Side-chain swaps in a minibinder against ribosomal protein S15

A methionine lies on a helical face of 30S ribosomal protein S15, in a hydrophobic strip bordered by lysines and arginines. That face was the site for a 64-residue minibinder.

Target sequence: MTSKSKLKELPKYEKEEVERLIIKLFKEGKKPSEIGHILRDQYGIPKVKMYNLSIREVIKKHVPEERENVPEDLFNLLKKAVIMYNHLQINKKDKRCRHAFQLVESKIRRLAEYYIRKGILPKDWEYSIEKAKLIVK

Starting binder: MNDEEERQKQLDIAIAILDKYFDYALDKMLELILKNPNDPKIQRYFDLLRKINKALDIVEKKLN

Co-folded model of the target and the binder:
Amino acid sequence: MTSKSKLKELPKYEKEEVERLIIKLFKEGKKPSEIGHILRDQYGIPKVKMYNLSIREVIKKHVPEERENVPEDLFNLLKKAVIMYNHLQINKKDKRCRHAFQLVESKIRRLAEYYIRKGILPKDWEYSIEKAKLIVK
Amino acid sequence: MNDEEERQKQLDIAIAILDKYFDYALDKMLELILKNPNDPKIQRYFDLLRKINKALDIVEKKLN
């Protein structure tokens, strides 16, 4: 009898709009924590949980679908990039690994551009380390 | 096959070979970094990676 006594304010954005915004920001290379801050500060969305959403779960759902279209050689490079990234978070002074990581990221972007031209990857596919971490899991 | 088609095939072959050496050197460097980050061979593989990447940049520009 009490379920209708609590009228929620209508949100400024629909759930689907928030999901698309999260995916857009992630494709731009934003970390999940940065996405939360941007949604709050720039879009007036203080907590995505009001939409029954989790930023990380939205990203995970989107990324697994893209993983199914990722060729094996690109996947292997993404995997190596994640390994190097994790090493650099612990060993921040390893300049050689940092330089090698930059070289790997360059190779990833070149290979992804090739697959976009071949039609194997979508035209809007973009590399980011956050995307790579989710694809390889 | 005309001369331009043959040149493009030779450049594609060179890229495939360079990519293979890049992956090998990267795998060896990562293996050493994870097991013994003070191994002097790490510098050798890093130098190889830089040289291979430079060669890839040159070859890929010739394809355009």
């Amino acid at each position: 009898m009490t379920s209708k006594s609590k009228l929620k304010e209508l949100p400024k954005y629909e759930k689907e709009e928030v999901e698309r915004l999260i995916i857009k920001l992630f494709k731009e290379g934003k970390k999940p924590s940065e996405i939360g801050h941007i949604l709050r500060d720039q879009y007036g969305i203080p907590k995505v949980k009001m939409y029954n959403l989790s930023i990380r779960e939205v990203i995970k759902k989107h990324v697994p679908e893209e993983r199914e279209n990722v060729p094996e050689d690109l996947f292997n490079l993404l995997k190596k990039a994640v390994i190097m990234y994790n090493h650099l978070q612990i060993n921040k002074k390893d300049k050689r690994c940092r330089h090698a990581f930059q070289l790997v990221e360059s190779k990833i972007r070149r290979l992804a551009e090739y697959y976009i031209r071949k039609g194997i990857l979508p035209k809007d596919w973009e590399y980011s380390i956050e995307k790579a971490k989710l694809i390889v899991k | 096959m005309n001369d331009e088609e043959e040149r493009q095939k030779q450049l594609d072959i060179a890229i495939a070979i360079l990519d293979k050496y890049f992956d090998y050197a990267l795998d060896k460097m990562l293996e050493l970094i994870l097991k013994n980050p003070n191994d002097p061979k790490i510098q050798r593989y890093f130098d190889l990676l830089r040289k291979i990447n430079k060669a890839l940049d040159i070859v890929e520009k010739k394809l355009n």

All structures and binding effects described here were computed, and none was measured.

At the start, the binder's first helix laid Phe22, Leu26, Met29, Leu30 and Ile33 along the strip, which includes the target's Met84, Ala100, Leu103 and Val104. Its second helix ran from target Arg96 to Arg110. Each candidate was made by swapping binder residues in the current lead, initially this starting design.

1. D57G removed a second-helix aspartate that formed a salt bridge with target Arg110. The predicted verdict on binding was neutral, and the lead stayed. Gly57 made no lasting contact, so the bridge seemed dispensable, perhaps because binder Glu60 also paired with that arginine.

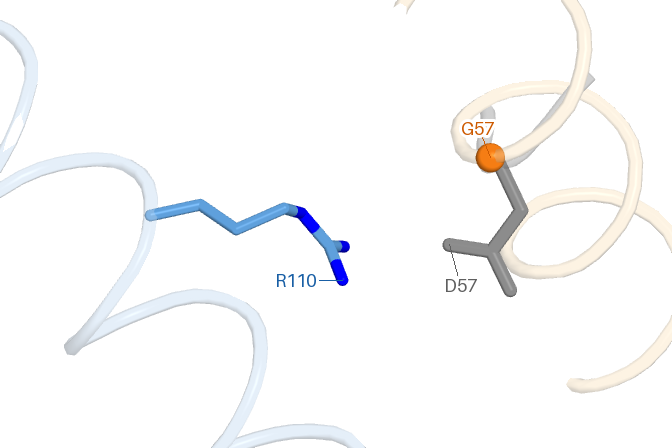
D57G beside target Arg110, with the old side chain gray, the new one orange and target residues blue. These views use one predicted model apiece and draw its polar contacts as dashes; the text counts only contacts that most of the models share.

2. D19N neutralized a first-helix aspartate that met target Lys107 through packing, a backbone hydrogen bond and a salt bridge. Compared with the current lead, it produced equivalent predicted binding and was not kept. Asn19 retained all but the bridge, while binder Ile42 left target Arg96. The charge at position 19 apparently mattered little.

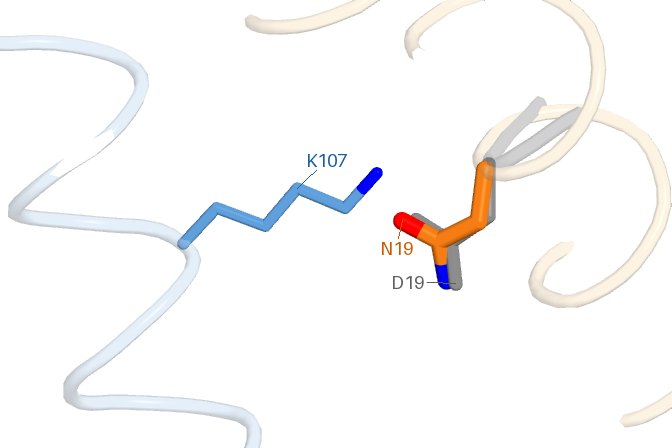
D19N beside target Lys107.

3. L34I replaced a first-helix leucine that only grazed target Ile83. Versus the current lead, it was predicted to bind worse. Ile34 had no persistent contact, and binder Gln43 lost its hydrogen bond to target Arg96. A side chain branched near the backbone may have unsettled this end of the helix.

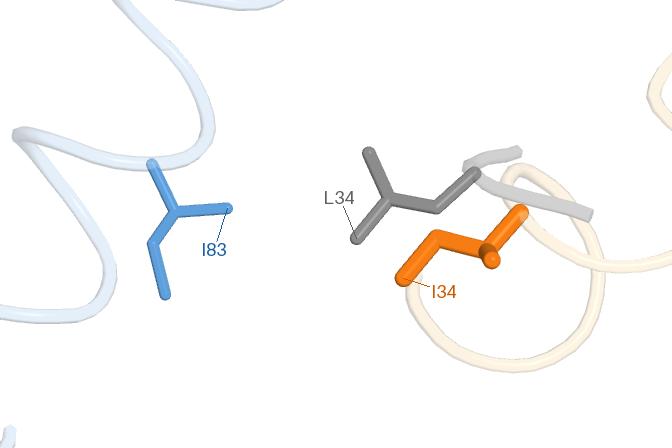
L34I near target Ile83.

4. D23N took the charge off a first-helix aspartate that was salt-bridged to target Lys107. As a result, predicted affinity was gained, and this became the lead. Asn23 merely brushed target Leu77, Lys80 and Lys107, and binder Asn53 lost its hydrogen bond to target Arg110. These contacts do not explain the gain.

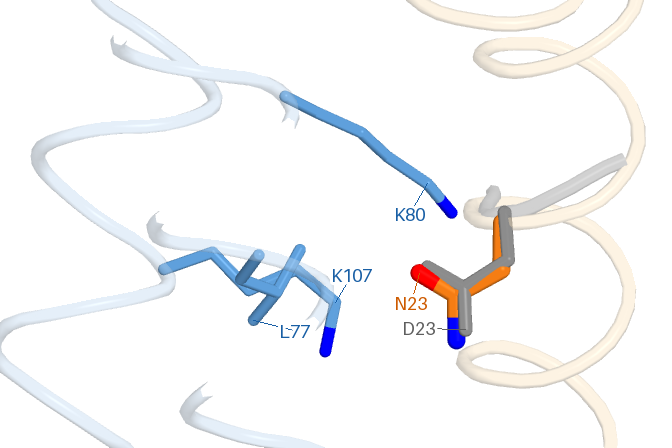
D23N with target Leu77, Lys80 and Lys107.

5. L30N put an amide where leucine had packed against target Lys80 and Met84. The binder carrying it fell far below the current lead in predicted binding. No reliable pose emerged. Presumably a short polar group could not replace leucine against the methionine and the lysine's hydrocarbon stem.

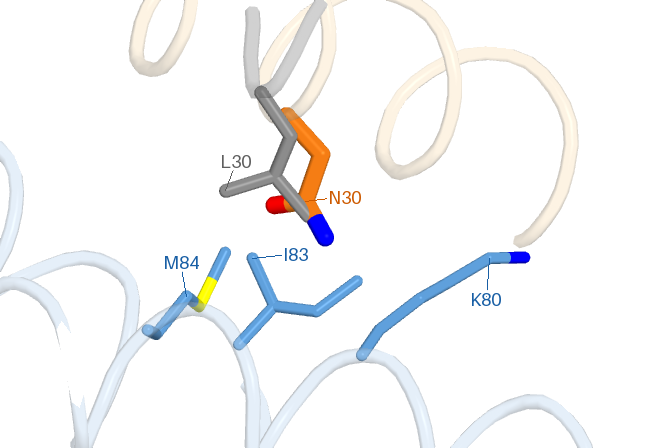
L30N with target Lys80, Ile83 and Met84.

6. Q43W replaced a second-helix glutamine hydrogen-bonded to target Arg96. The swap was unfavorable for computed binding. Trp43 lay against that arginine, and binder Phe46 lost contact with it. New hydrogen bonds, from the binder's Pro37 backbone and Asn53 to target Arg96 and Arg110 respectively, apparently did not repay the disruption.

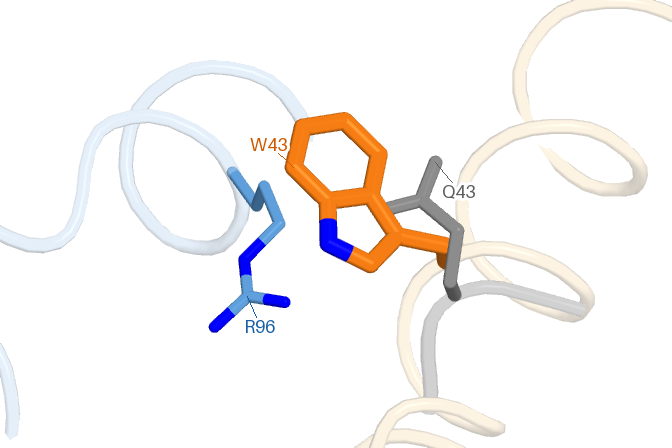
Q43W beside target Arg96.

7. I42V shortened a second-helix isoleucine resting on target Arg96. The predicted verdict was unfavorable. Val42 still touched the arginine, so the partner was unchanged, though with one carbon fewer it may have covered the arginine's stem less well.

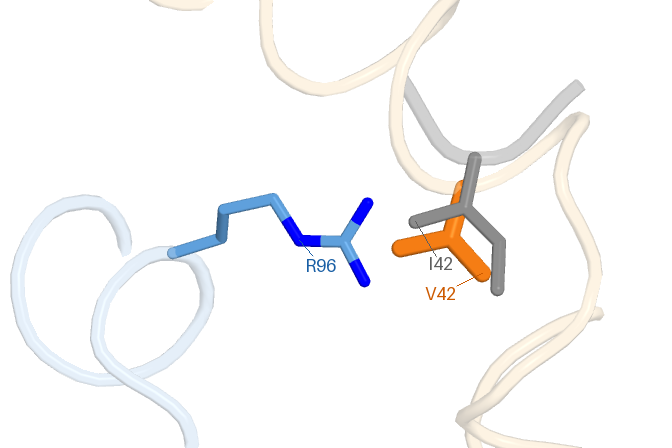
I42V beside target Arg96.

8. L30H set an imidazole in place of the leucine lying against target Lys80 and Met84. Compared with the current lead, it produced far looser predicted binding. The binder could not be placed with confidence, as with asparagine, which suggested that this patch tolerates polar groups poorly.

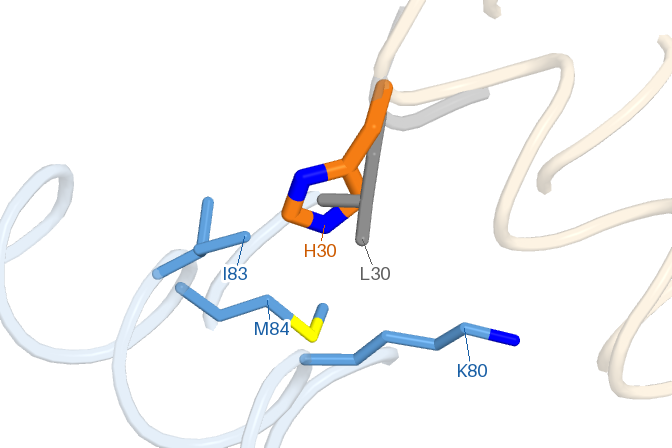
L30H, overlaid on the earlier design's pose, with target Lys80, Ile83 and Met84.

9. D19E lengthened the acid paired with target Lys107. Versus the current lead, this candidate was expected to bind worse. Glu19 kept the salt bridge. Since the similarly sized asparagine had been tolerated, length probably counted for more than charge here.

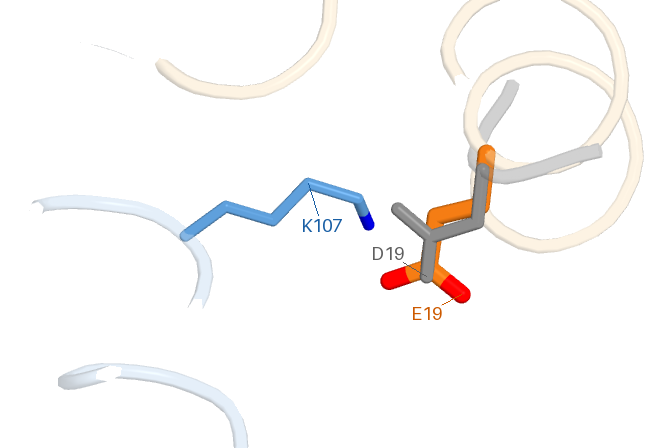
D19E beside target Lys107.

10. L30F exchanged the leucine on target Lys80 and Met84 for an aromatic residue. A great deal of predicted affinity was lost as a result. Phe30 reached target Ile83, Met84, His87 and Cys97 but left Lys80, and binder Ile33 came off target His87. The ring probably crowded its neighbor, so the position seemed to need leucine's size as well as its hydrophobicity.

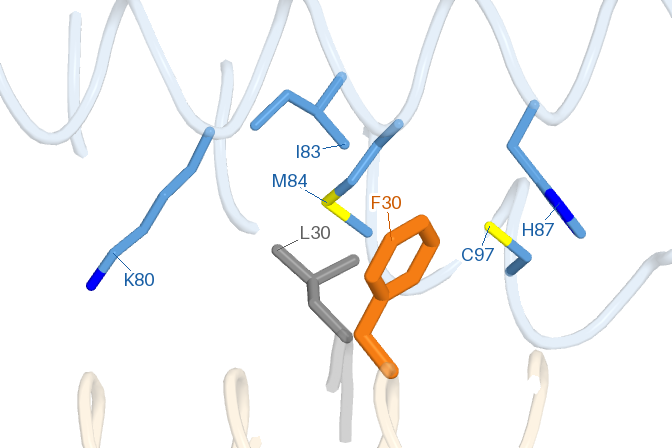
L30F with target Lys80, Ile83, Met84, His87 and Cys97.

11. D27S and F46I came together, replacing an aspartate bridged to target Lys80 and a phenylalanine lying across target Arg96, His99 and Ala100. This binder underperformed the current lead in modelled binding. Ser27 hardly reached the lysine, and Ile46 no longer touched the histidine. Binder Gln43 lost its hydrogen bond, while binder Arg50 and the Pro37 backbone gained bonds to target His99 and Arg96 respectively. Either swap could have caused the loss.

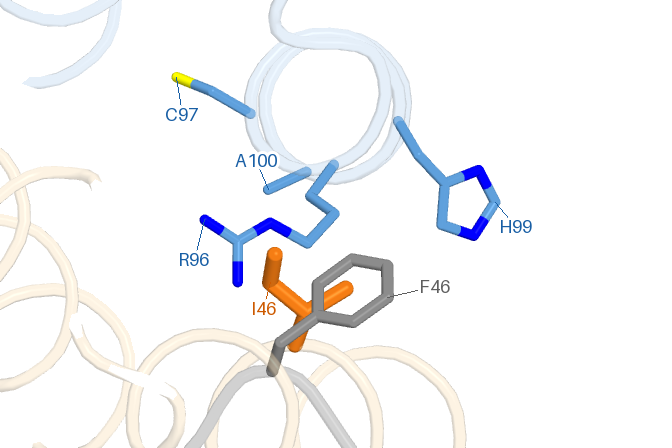
F46I with target Arg96, Cys97, His99 and Ala100.

12. F22Q replaced the first-helix ring seated on target Leu103, Val104 and Lys107. It was strongly unfavorable for predicted binding. Gln22 offered only a hydrogen bond to the lysine. Binder Leu26 also lost target Lys80 and Met84, and binder Phe46 lost target Ala100, suggesting that the ring had helped seat both helices.

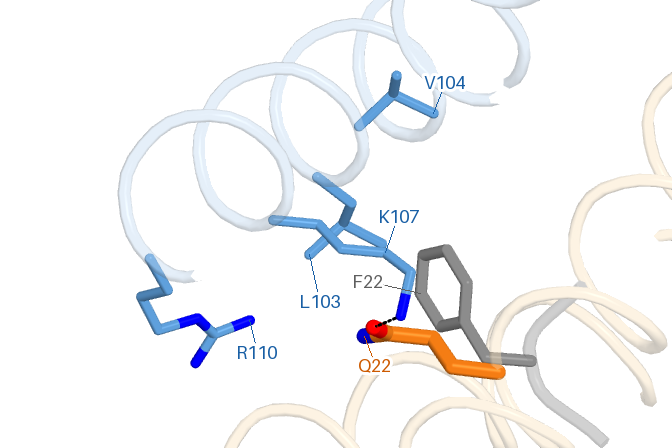
F22Q with target Leu103, Val104, Lys107 and Arg110.

13. R50F changed a second-helix arginine that leaned on target His99. The computed verdict was strongly unfavorable. Phe50 kept the histidine and added target Leu103, so the contacts alone do not account for the drop. A rigid ring may have fitted badly where a flexible chain had been.

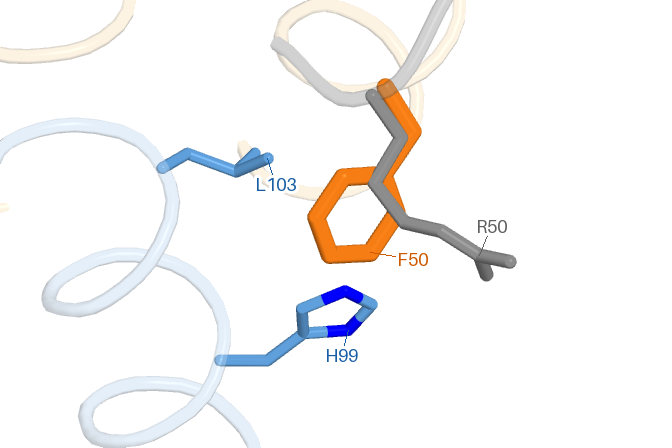
R50F with target His99 and Leu103.

14. R50I and N53Y altered that arginine on target His99 and an asparagine touching target Leu103. Together they produced predicted binding equivalent to that of the current lead, which stayed. Ile50 held the histidine, while Tyr53 spread over target Leu103, Ser106 and Lys107 and hydrogen-bonded to the serine. The wider contact brought no net benefit, though the swaps may have offset each other.

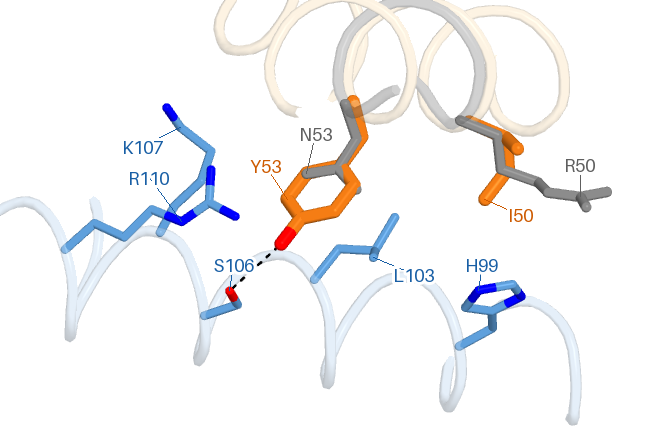
R50I and N53Y with target His99, Leu103, Ser106, Lys107 and Arg110.

15. F22W enlarged the ring on target Leu103, Val104 and Lys107. Versus the current lead, it was predicted to bind far worse. Trp22 traded target Leu103 for Leu77, and binder Asn53 and Gln43 lost their holds on target Leu103 and Arg96 respectively. The indole was probably too bulky to let the second helix settle.

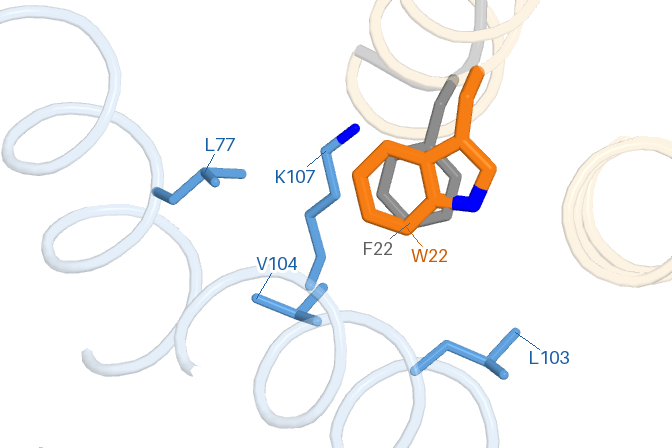
F22W with target Leu77, Leu103, Val104 and Lys107.

16. F22L put a smaller aliphatic side chain where the same ring met target Leu103, Val104 and Lys107. As a result, computed affinity fell sharply, and no dependable pose was found. With glutamine and tryptophan also faring badly, the site appeared to need phenylalanine's particular size and flat shape.

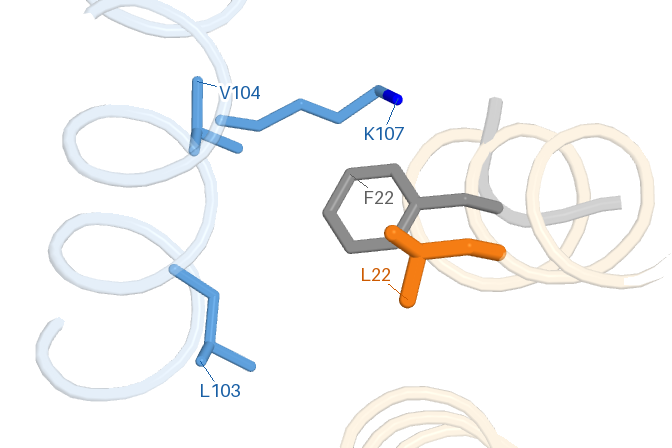
F22L with target Leu103, Val104 and Lys107.

17. N53S trimmed the asparagine against target Leu103. The binder carrying it outperformed the current lead in predicted binding and took its place. Ser53 touched the same leucine, so the contacts offer no clear reason. The smaller side chain may simply have been easier to accommodate.

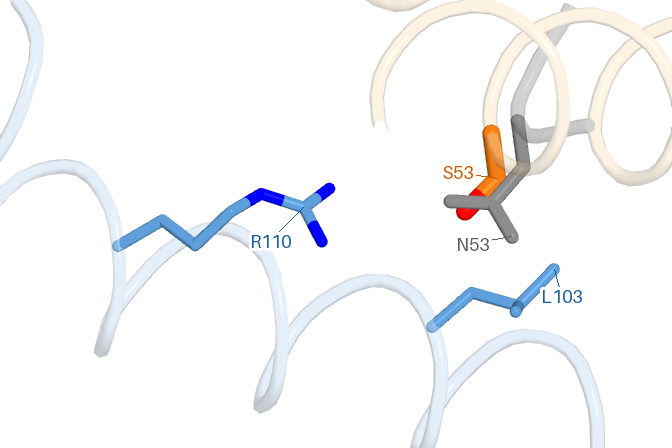
N53S with target Leu103 and Arg110.

18. L26T and K61D replaced a leucine packed against target Lys80, Met84 and Val104, and a second-helix lysine with no stable target contact. The pair was favorable for predicted binding and was carried forward. Thr26 hydrogen-bonded to target Lys80, and Asp61 formed a salt bridge with target Arg110. Binder Phe22, Leu30 and Glu60 picked up target Leu77, Ile83 and Lys107 respectively. The charge reversal plausibly suited this basic surface, and threonine may have made room for its neighbors, but neither swap was tested alone.

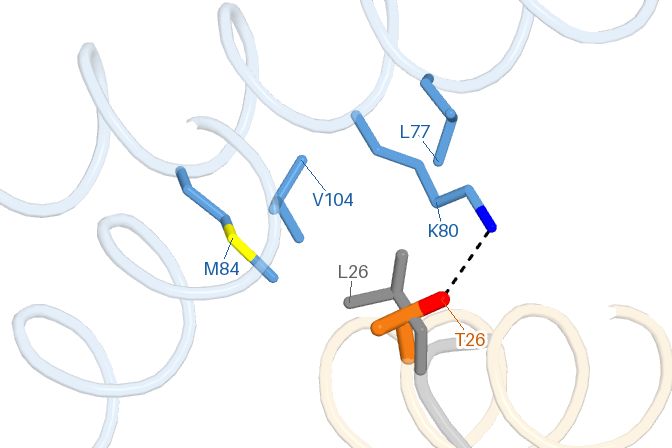
L26T with target Leu77, Lys80, Met84 and Val104.

19. D27S and E60L removed an aspartate bridged to target Lys80 and a glutamate bridged to target Lys107 and Arg110. The predicted verdict was neutral, leaving the lead unchanged. Ser27 hydrogen-bonded to target Lys80, and Leu60 rested on target Arg110 and Tyr114. Binder Asp12 and Ile15 also reached that tyrosine, and Asp12 paired with target Lys118, but binder Asp19, Thr26 and Arg50 lost interactions. Gains and losses seem to have balanced.

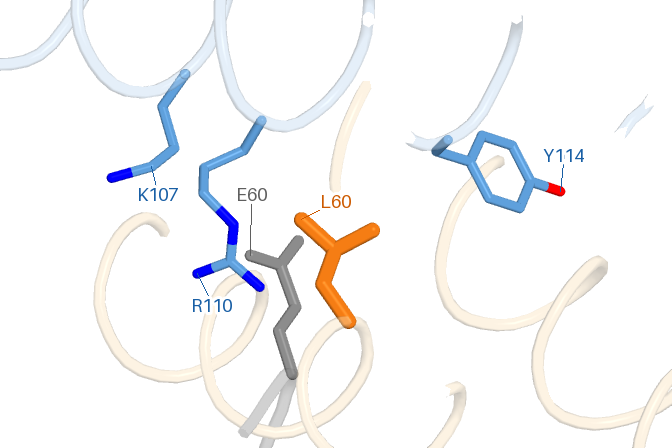
E60L with target Lys107, Arg110 and Tyr114.

The best design overall was candidate 18, carrying D23N, L26T, N53S and K61D. It was predicted to bind far better than the start, with a confidently modelled interface.

Final binder: MNDEEERQKQLDIAIAILDKYFNYATDKMLELILKNPNDPKIQRYFDLLRKISKALDIVEDKLN

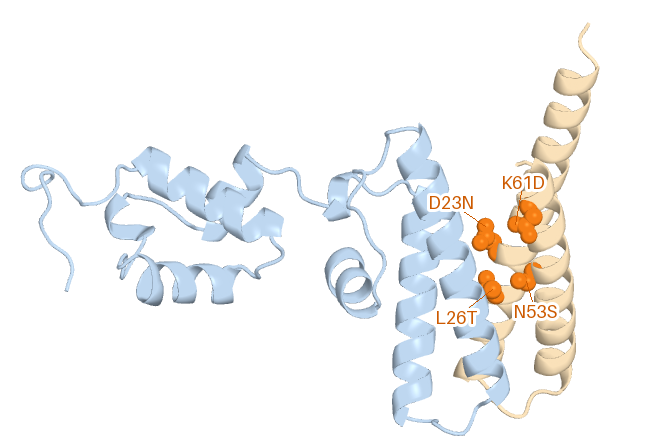
The final complex, with the target pale blue, the binder pale orange and side chains that differ from the start as orange spheres.

The predictions favor a binder with closely fitted hydrophobic anchors: phenylalanine at position 22, against target Leu77, Val104 and Lys107, and leucine at 30, against target Lys80, Ile83 and Met84. Polar or bulkier replacements were very costly at both, as was leucine at 22. Around target Arg96 they favor keeping binder Ile42 and Gln43, and possibly Phe46, which was changed only in a pair.

Beside those anchors, the predictions favor small polar side chains, with binder Asn23 and Thr26 hydrogen-bonding to target Lys80 and binder Ser53 against target Leu103. Binder acids at 19, 27, 57, 60 and 61 faced the target's Lys80, Lys107 and Arg110, although several individual salt bridges appeared expendable, and the evidence for Thr26 and Asp61 is joint. The swaps to avoid also include glutamate at 19, isoleucine at 34 and phenylalanine at 50. Bulk deserves particular caution, since a larger ring could touch more of the target while predicted binding fell.